# Fitting a minibinder to a Streptomyces lectin

The binder covers a stretch of strands and loops on a Streptomyces lectin, where aromatic and other nonpolar side chains lie among charged groups and exposed backbone. Every structure and binding effect described here is a computed prediction, not a measurement.

The target sequence, possibly one domain of the lectin: MSSTVCTPWFFPGRLGAGRMLGVGEYLTSPSGRNTLVMQTDGNLVAYVPGRPVWASGTRIPGTVLWMQGDGNLVLVAPGNRPIWATGTSGPGAYLQMQNDANVVIYRNGTPLWASNTAGR

The starting 93-residue minibinder: QLDDADRNSEIFAEWDRVNGRPAVKVLRADGTLETIPLEDFDLQAYARRRARFRELVASGRAIALARRLRRRLERQDPEFAREFEEEYREELQ

Backbone model:
């Protein structure tokens, strides 16, 4: 983002409460270095340049990611089947792909869950 | 011009609770805004339809429609309107 005007609802690398990341879509950390990808093979994978650093391990094609408004982060396969979840609770929680390569669910600045890949 | 399938497509949706039950608030391309039970919502179809509408906006075929929907929605639900605009930010910029 090259604009100096900041809108309060746009946050690079963030999947907001209630929002979905579709097949082949990704979040880019604010610096542009790291990505969290909802892959076509059904795996959710965090990358640094040149290599993966974290994966959900899911393998059902068509799987999408839902950052639920109750704070649970859920991978949902075709047929509306949840196949992976963080089990987090916290209304308004959001998912963040970070510059330090950590993937974190926050609520009000408090981490609820992390991939624990900081510094990679 | 959009065909009937494109006009009826879910182009923006958010997970929420209504009366204590999981639900999805859905905007369709024809301007219909409704809340439906989560068990009735086809998330994979939504992902495809949203992606197609994004393409239609980016190519110019639906940009005027997306702008009209944004303005209508702004009167009814300003926060949802801002989130819709953010979803299509690149295409509407």
């Amino acid at each position: 983002m090259s604009s100096t005007v900041c809108t309060p609802w746009f946050f690079p690398g963030r999947l907001g409460a209630g929002r979905m990341l579709g097949v082949g879509e990704y979040l880019t950390s604010p610096s542009g270095r790291n990505t969290l990808v909802m892959q076509t093979d059904g795996n959710l994978v965090a990358y640094v340049p040149g290599r993966p650093v974290w994966a959900s391990g899911t393998r059902i094609p068509g799987t999408v990611l839902w950052m639920q408004g109750d704070g649970n982060l859920v991978l949902v396969a075709p047929g509306n089947r949840p196949i992976w979840a963080t089990g987090t609770s916290g209304p308004g929680a959001y998912l963040q792909m970070q510059n330090d390569a950590n993937v974190v669910i926050y609520r009000n600045g408090t981490p609820l869950w992390a991939s624990n890949t900081a510094g990679r | 011009q959009l065909d009937d399938a494109d006009r009826n497509s879910e182009i923006f949706a958010e997970w929420d609770r209504v009366n204590g039950r999981p639900a999805v608030k859905v905007l369709r391309a024809d301007g219909t805004l409704e809340t439906i039970p989560l068990e009735d919502f086809d998330l994979q179809a939504y992902a495809r339809r949203r992606a197609r509408f994004r393409e239609l906006v980016a190519s110019g075929r639906a940009i005027a429609l997306a702008r009209r929907l944004r303005r209508r929605l702004e009167r009814q639900d300003p926060e949802f309107a801002r989130e819709f605009e953010e979803e299509y930010r690149e295409e509407l910029q």

Each trial mutates the template, meaning the best binder so far.

## Beside the target's Arg19

What does E83D do in helix 4? Predicted affinity increases. Binder residue 83 only grazes target Arg19, whether as glutamate or as the shorter aspartate, so its own contacts do not explain the gain. Elsewhere, binder Glu14 now packs against Arg19, which may contribute. E83D is carried forward.

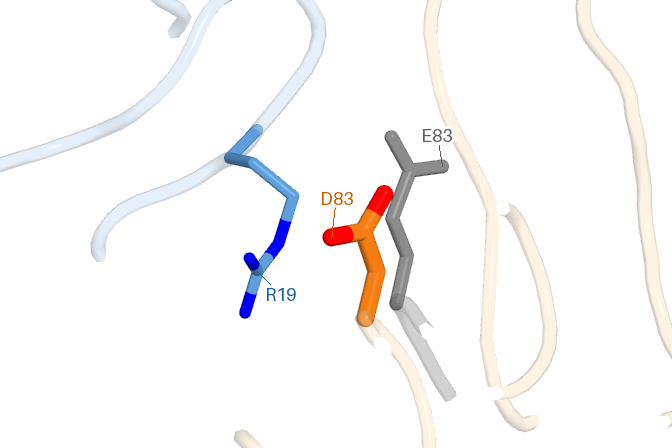
E83D beside target Arg19, with the old side chain in gray, the new one in orange and target residues in blue. Here and below, any dashes link polar atoms that lie close in one sampled model; the discussion ignores those that don't recur across predictions.

## Along the binder's helix 2

How does the binder respond to L43V+Y46V? It is far less likely to bind, by the model. In the template, Leu43 lies against target Val64, Trp66 and Val76, with a backbone hydrogen bond to Asn80, while Tyr46 rests on target Met20. The variant has no reliable pose. Valine is smaller and less suited to a helix than either residue, but this trial cannot separate the mutations.

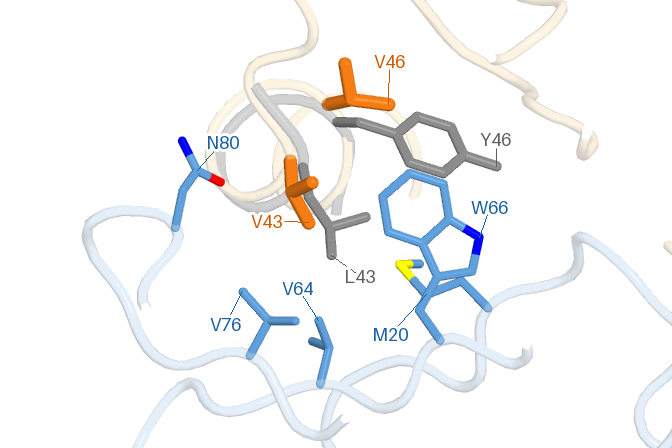
L43V+Y46V laid onto the template's pose, with target Met20, Val64, Trp66, Val76 and Asn80.

What follows from R50W? Predicted affinity falls sharply, and the model cannot place the binder with confidence. Binder Arg50 lays its long side chain against target Met20 and forms a salt bridge with target Glu25. A rigid, uncharged indole probably cannot serve both purposes.

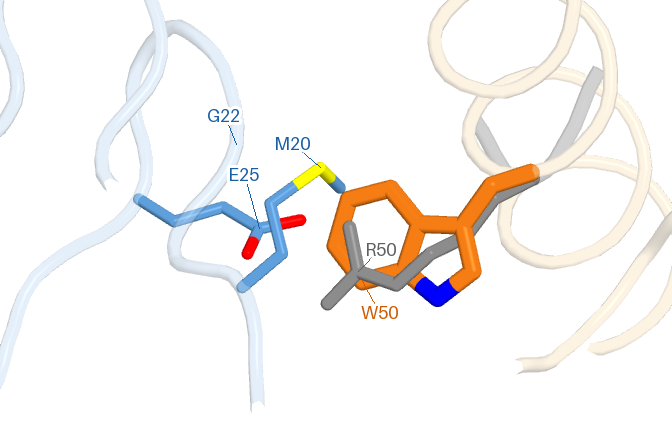
R50W laid onto the template's pose, with target Met20, Gly22 and Glu25.

And Y46V on its own? It scores far below the template, again without a dependable pose. This mutation is therefore enough to produce a loss like that of the earlier pair. The broad tyrosine ring probably covers target Met20 in a way that short, branched valine cannot.

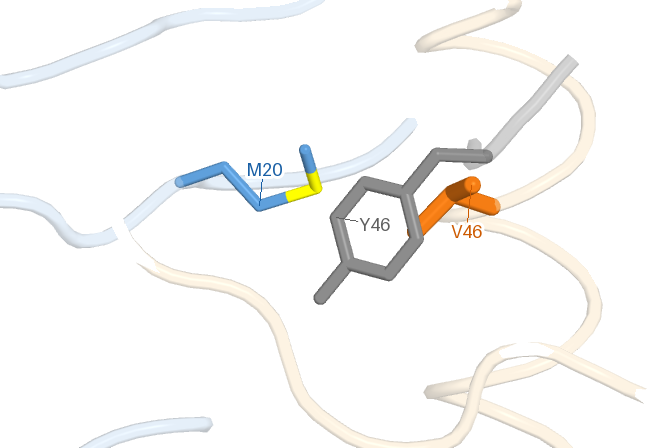
Y46V beside target Met20.

Farther along the helix, what is the effect of R54I? The modelled interaction gets weaker. Binder Arg54 forms a salt bridge with target Glu25, which isoleucine hardly reaches. This spot appears to favor a long, positively charged side chain.

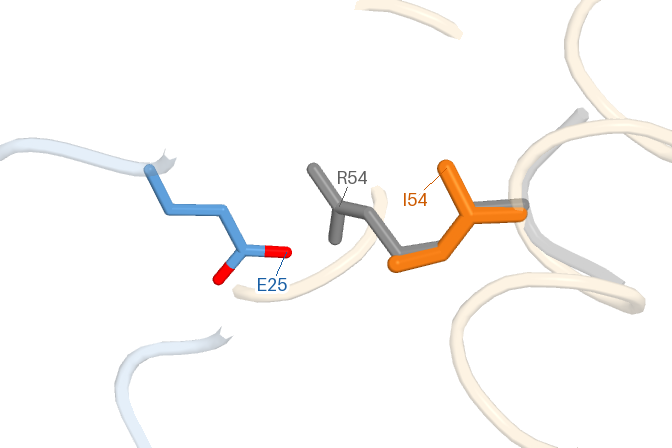
R54I beside target Glu25.

## Strand 1 and the rim near target Asn80

What happens with F12A in strand 1? Predicted affinity is much lower. The binder's Phe12 ring packs on target Arg19, whereas alanine makes no lasting contact. Binder Asp42 and Leu43 also lose their hydrogen bonds to target Asn80, and Gln44 stops packing on target Ala77. The ring may thus help seat the binder as a whole.

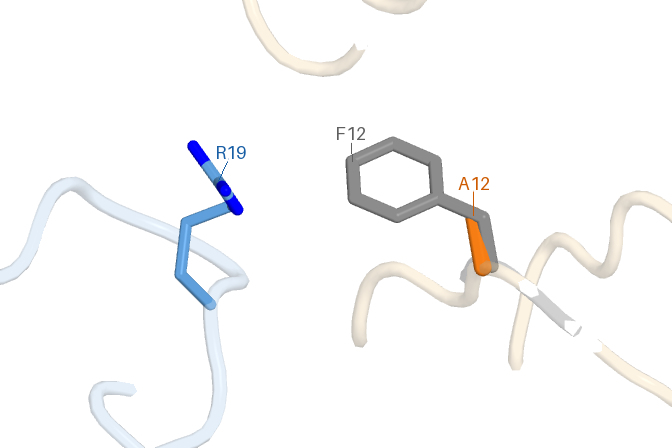
F12A beside target Arg19.

How does Q44N fare in helix 2? Predicted affinity decreases. Binder Gln44 hydrogen-bonds to the backbone of target Gly62, Val76 and Ala77. Asparagine has the same amide on a shorter stem, and it bonds to the backbone of target Gly79 and Asn80 instead, while still packing on Pro78. Binder Asp42 also loses its bond to Asn80. Reach seems to matter as well as chemistry.

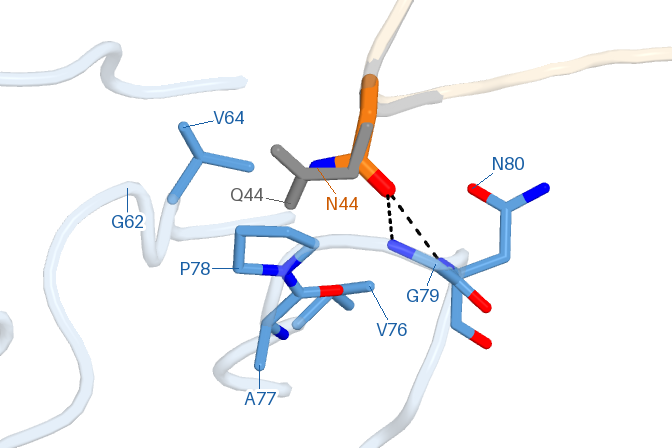
Q44N with target Gly62, Val64, Val76, Ala77, Pro78, Gly79 and Asn80.

What comes of L38N+R49K? The pair scores above the template. Binder loop residue 38 gives up packing on target Trp66 for a glancing contact with Asn80, and residue 49 in helix 2 has no steady target contact before or after.

Elsewhere, binder Trp15 gains a backbone hydrogen bond with target Gly69, and binder Arg17 packs on target Asp70, while binder residues 42 to 44 lose hydrogen bonds to Asn80. A closer fit of strand 1 may outweigh those losses, but neither mutation can be credited alone. Both join the template.

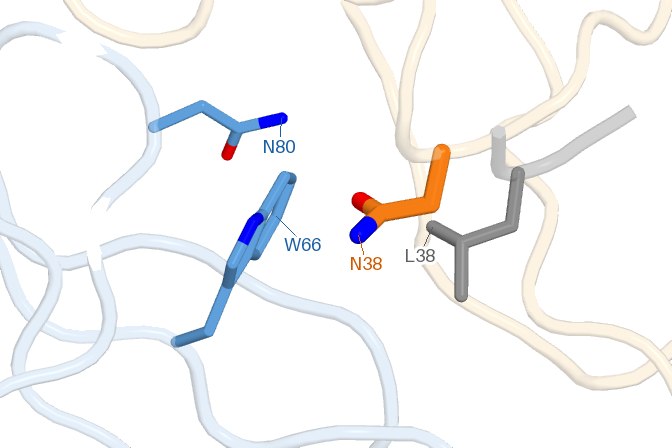
L38N with target Trp66 and Asn80.

## Around target Arg19 and Asp70

What does the model make of F12N+R17N in strand 1? The modelled interaction gets much weaker, and no trustworthy pose emerges. The template's Phe12 rests on target Arg19, and its Arg17 forms a salt bridge with target Asp70. Asparagine offers neither a ring nor a charge, although each mutation's share of the loss is unknown.

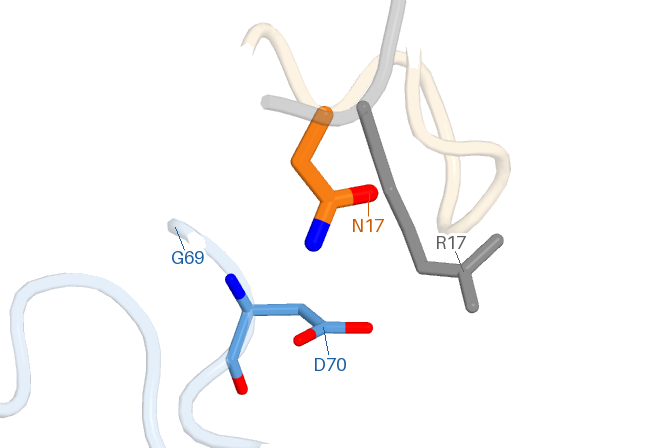
R17N laid onto the template's pose, with target Gly69 and Asp70.

How does F12M compare with the template? Its predicted affinity is far lower. Methionine is hydrophobic, yet it makes no steady contact with the target. The pose shifts, breaking binder Trp15's bond to target Gly69 and binder Arg17's contacts with target Asp70. Together with F12A, this suggests that target Arg19 favors a flat aromatic face at position 12.

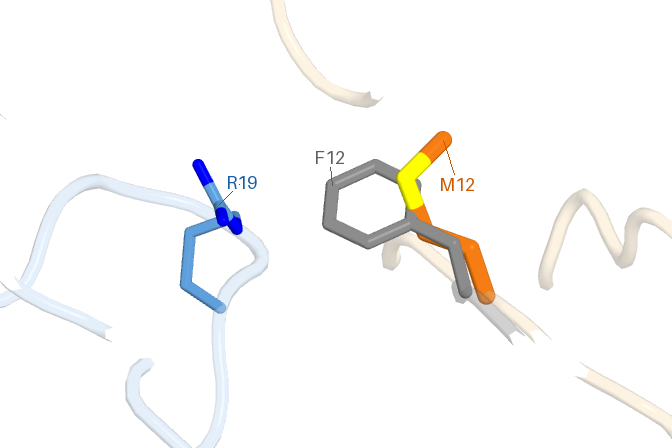
F12M beside target Arg19.

What about E87L+Q93I, in helix 4 and at the chain's end? Predicted affinity is essentially unchanged, and the template stays. Binder Glu87's salt bridge with target Arg19 gives way to a faint leucine contact. Meanwhile Ile93 packs on target Trp9, where glutamine made no steady contact, and binder Arg50 gains a hydrogen bond to the backbone of target Met20. The gains may offset the loss, or the bridge may matter little.

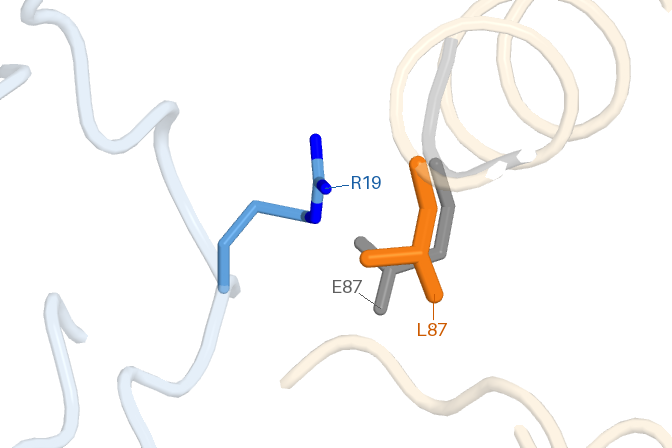
E87L beside target Arg19.

## Target Trp66, Met20 and their neighbors

Where does W15I leave the binder? Much less likely to bind, according to the model. Trp15 in strand 1 spreads across target Gly18, Trp66, Gln68, Gly69 and Asp70. Isoleucine keeps the backbone hydrogen bonds to Gly18 and Gly69 but packs only on Trp66 and Gln68. Since the backbone bonds survive, the loss probably reflects the missing surface of the indole.

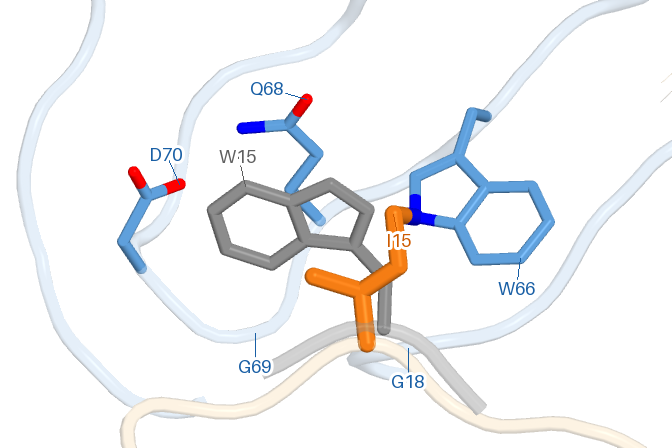
W15I with target Gly18, Trp66, Gln68, Gly69 and Asp70.

Back in helix 2, what is the result of A47S+R50Q? Predicted affinity is lower. Serine packs on target Met20 as alanine does, but Gln50 scarcely meets Met20 and makes no salt bridge with target Glu25. Binder Trp15 also loses its bond to target Gly69, and Arg17 its packing on target Asp70. Losing the arginine is a plausible cause, consistent with R50W, though serine may contribute.

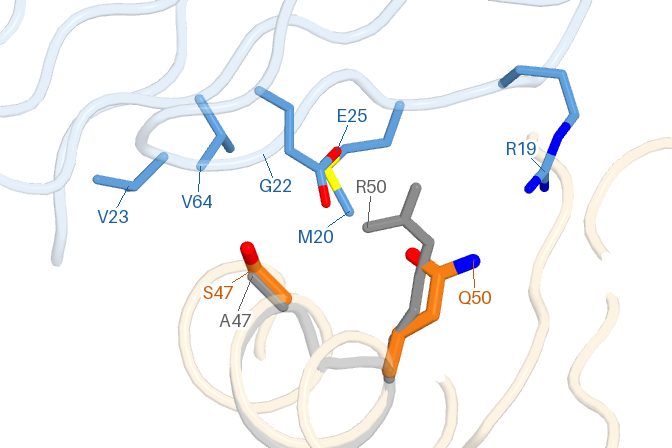
A47S+R50Q with target Arg19, Met20, Gly22, Val23, Glu25 and Val64.

What happens with W15L? The variant scores far below the template. Like isoleucine, leucine packs only on target Trp66 and Gln68, and here the backbone bonds to target Gly18 and Gly69 disappear too. Binder Phe41 loses contact with Trp66, although Leu43 regains its backbone bond to target Asn80. Neither aliphatic side chain seems broad enough for this patch.

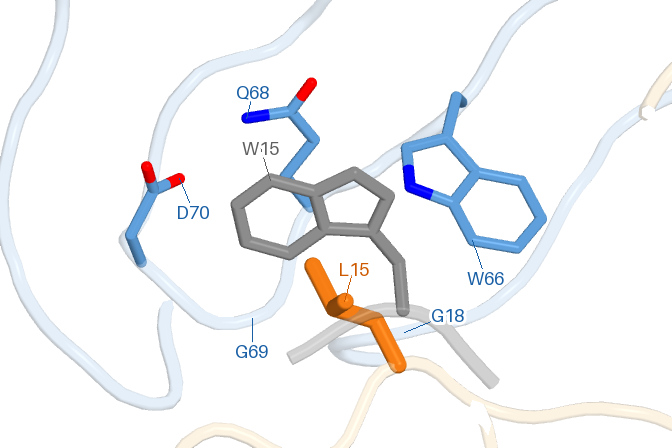
W15L with target Gly18, Trp66, Gln68, Gly69 and Asp70.

How does W15Y+L43P behave? Predicted affinity drops steeply, and the binder's placement becomes uncertain. The template's Trp15 and Leu43 both touch target Trp66. Tyrosine has a smaller ring system than tryptophan, and proline constrains the backbone of helix 2. Either could be responsible, so tyrosine's own effect remains unknown.

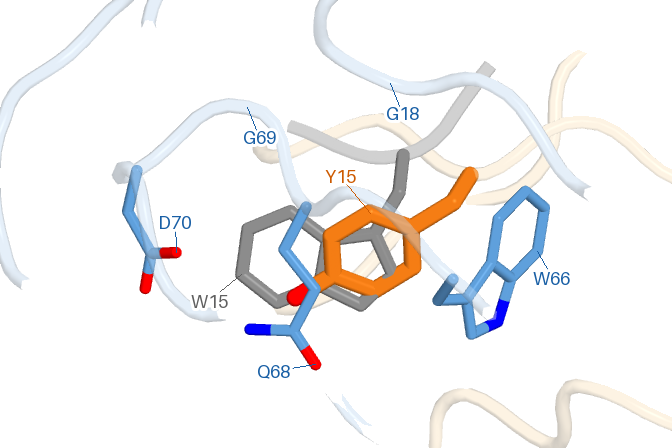
W15Y laid onto the template's pose, with target Gly18, Trp66, Gln68, Gly69 and Asp70.

What does E14D do in strand 1? The modelled interaction becomes far weaker. Binder Glu14 packs on target Gly18 and Arg19; aspartate loses Gly18 but forms a salt bridge with Arg19. Binder Arg50 also gains a bond to the backbone of target Met20.

However, binder Trp15 loses its backbone bonds to target Gly18 and Gly69, and Arg17 no longer packs on target Asp70. The shorter side chain may pull the strand out of position, costing more than the new bridge provides.

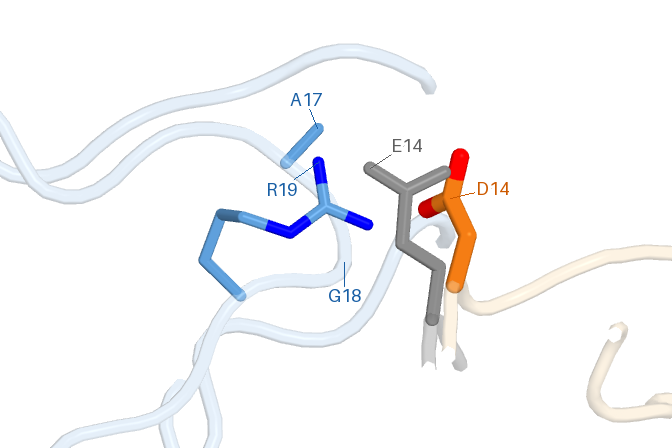
E14D with target Ala17, Gly18 and Arg19.

And L43A in helix 2? Predicted affinity is higher. Alanine keeps the contact with target Trp66 but gives up leucine's packing on Val64 and Val76, while binder Arg50 gains a hydrogen bond to the backbone of target Met20. A small, helix-friendly residue may let the helix settle more favorably. L43A enters the template.

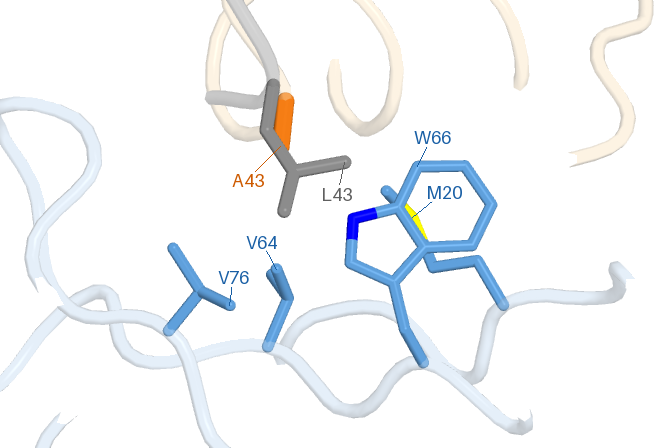
L43A with target Met20, Val64, Trp66 and Val76.

## The binder's helix 4

What is the effect of E87F? The binder is far less likely to bind, by the model, and has no well-defined pose. Phenylalanine cannot replace binder Glu87's salt bridge with target Arg19. Yet E87L+Q93I gives up that bridge at no net cost, so the ring's bulk may also be at fault.

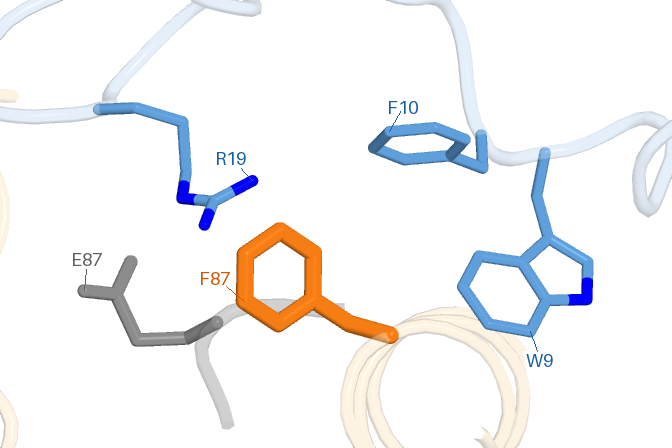
E87F laid onto the template's pose, with target Trp9, Phe10 and Arg19.

## The resulting interface

The best design carries L38N+L43A+R49K+E83D. It scores far above the starting binder, and its interface is predicted with confidence.

Its sequence: QLDDADRNSEIFAEWDRVNGRPAVKVLRADGTLETIPNEDFDAQAYARKRARFRELVASGRAIALARRLRRRLERQDPEFARDFEEEYREELQ

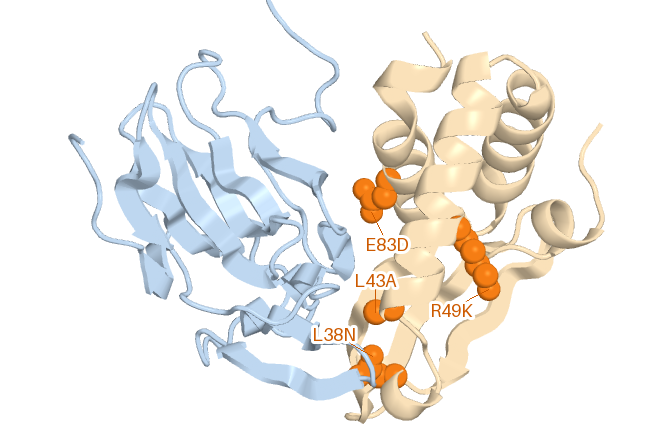
The final complex, with the target in pale blue, the binder in pale orange and side chains that differ from the start as orange spheres.

On strand 1, the predictions favor an aromatic ring at binder position 12 against target Arg19, glutamate at 14, and a broad tryptophan at 15, paired with the backbone of target Gly18 and Gly69. Binder Arg17 complements target Asp70, though it is never mutated alone.

On helix 2, they favor small alanine at 43 beside target Trp66, glutamine at 44 to reach the target backbone, tyrosine at 46 over target Met20, and arginines at 50 and 54 facing target Glu25. Helix 4 covers target Trp9 and Phe10 and brings glutamates to Arg19.

The predictions argue against replacing the aromatics at 12, 15 and 46 with aliphatic residues, shortening the side chains at 14 or 44, removing the positive charges near target Glu25, and placing a bulky ring at 50 or 87.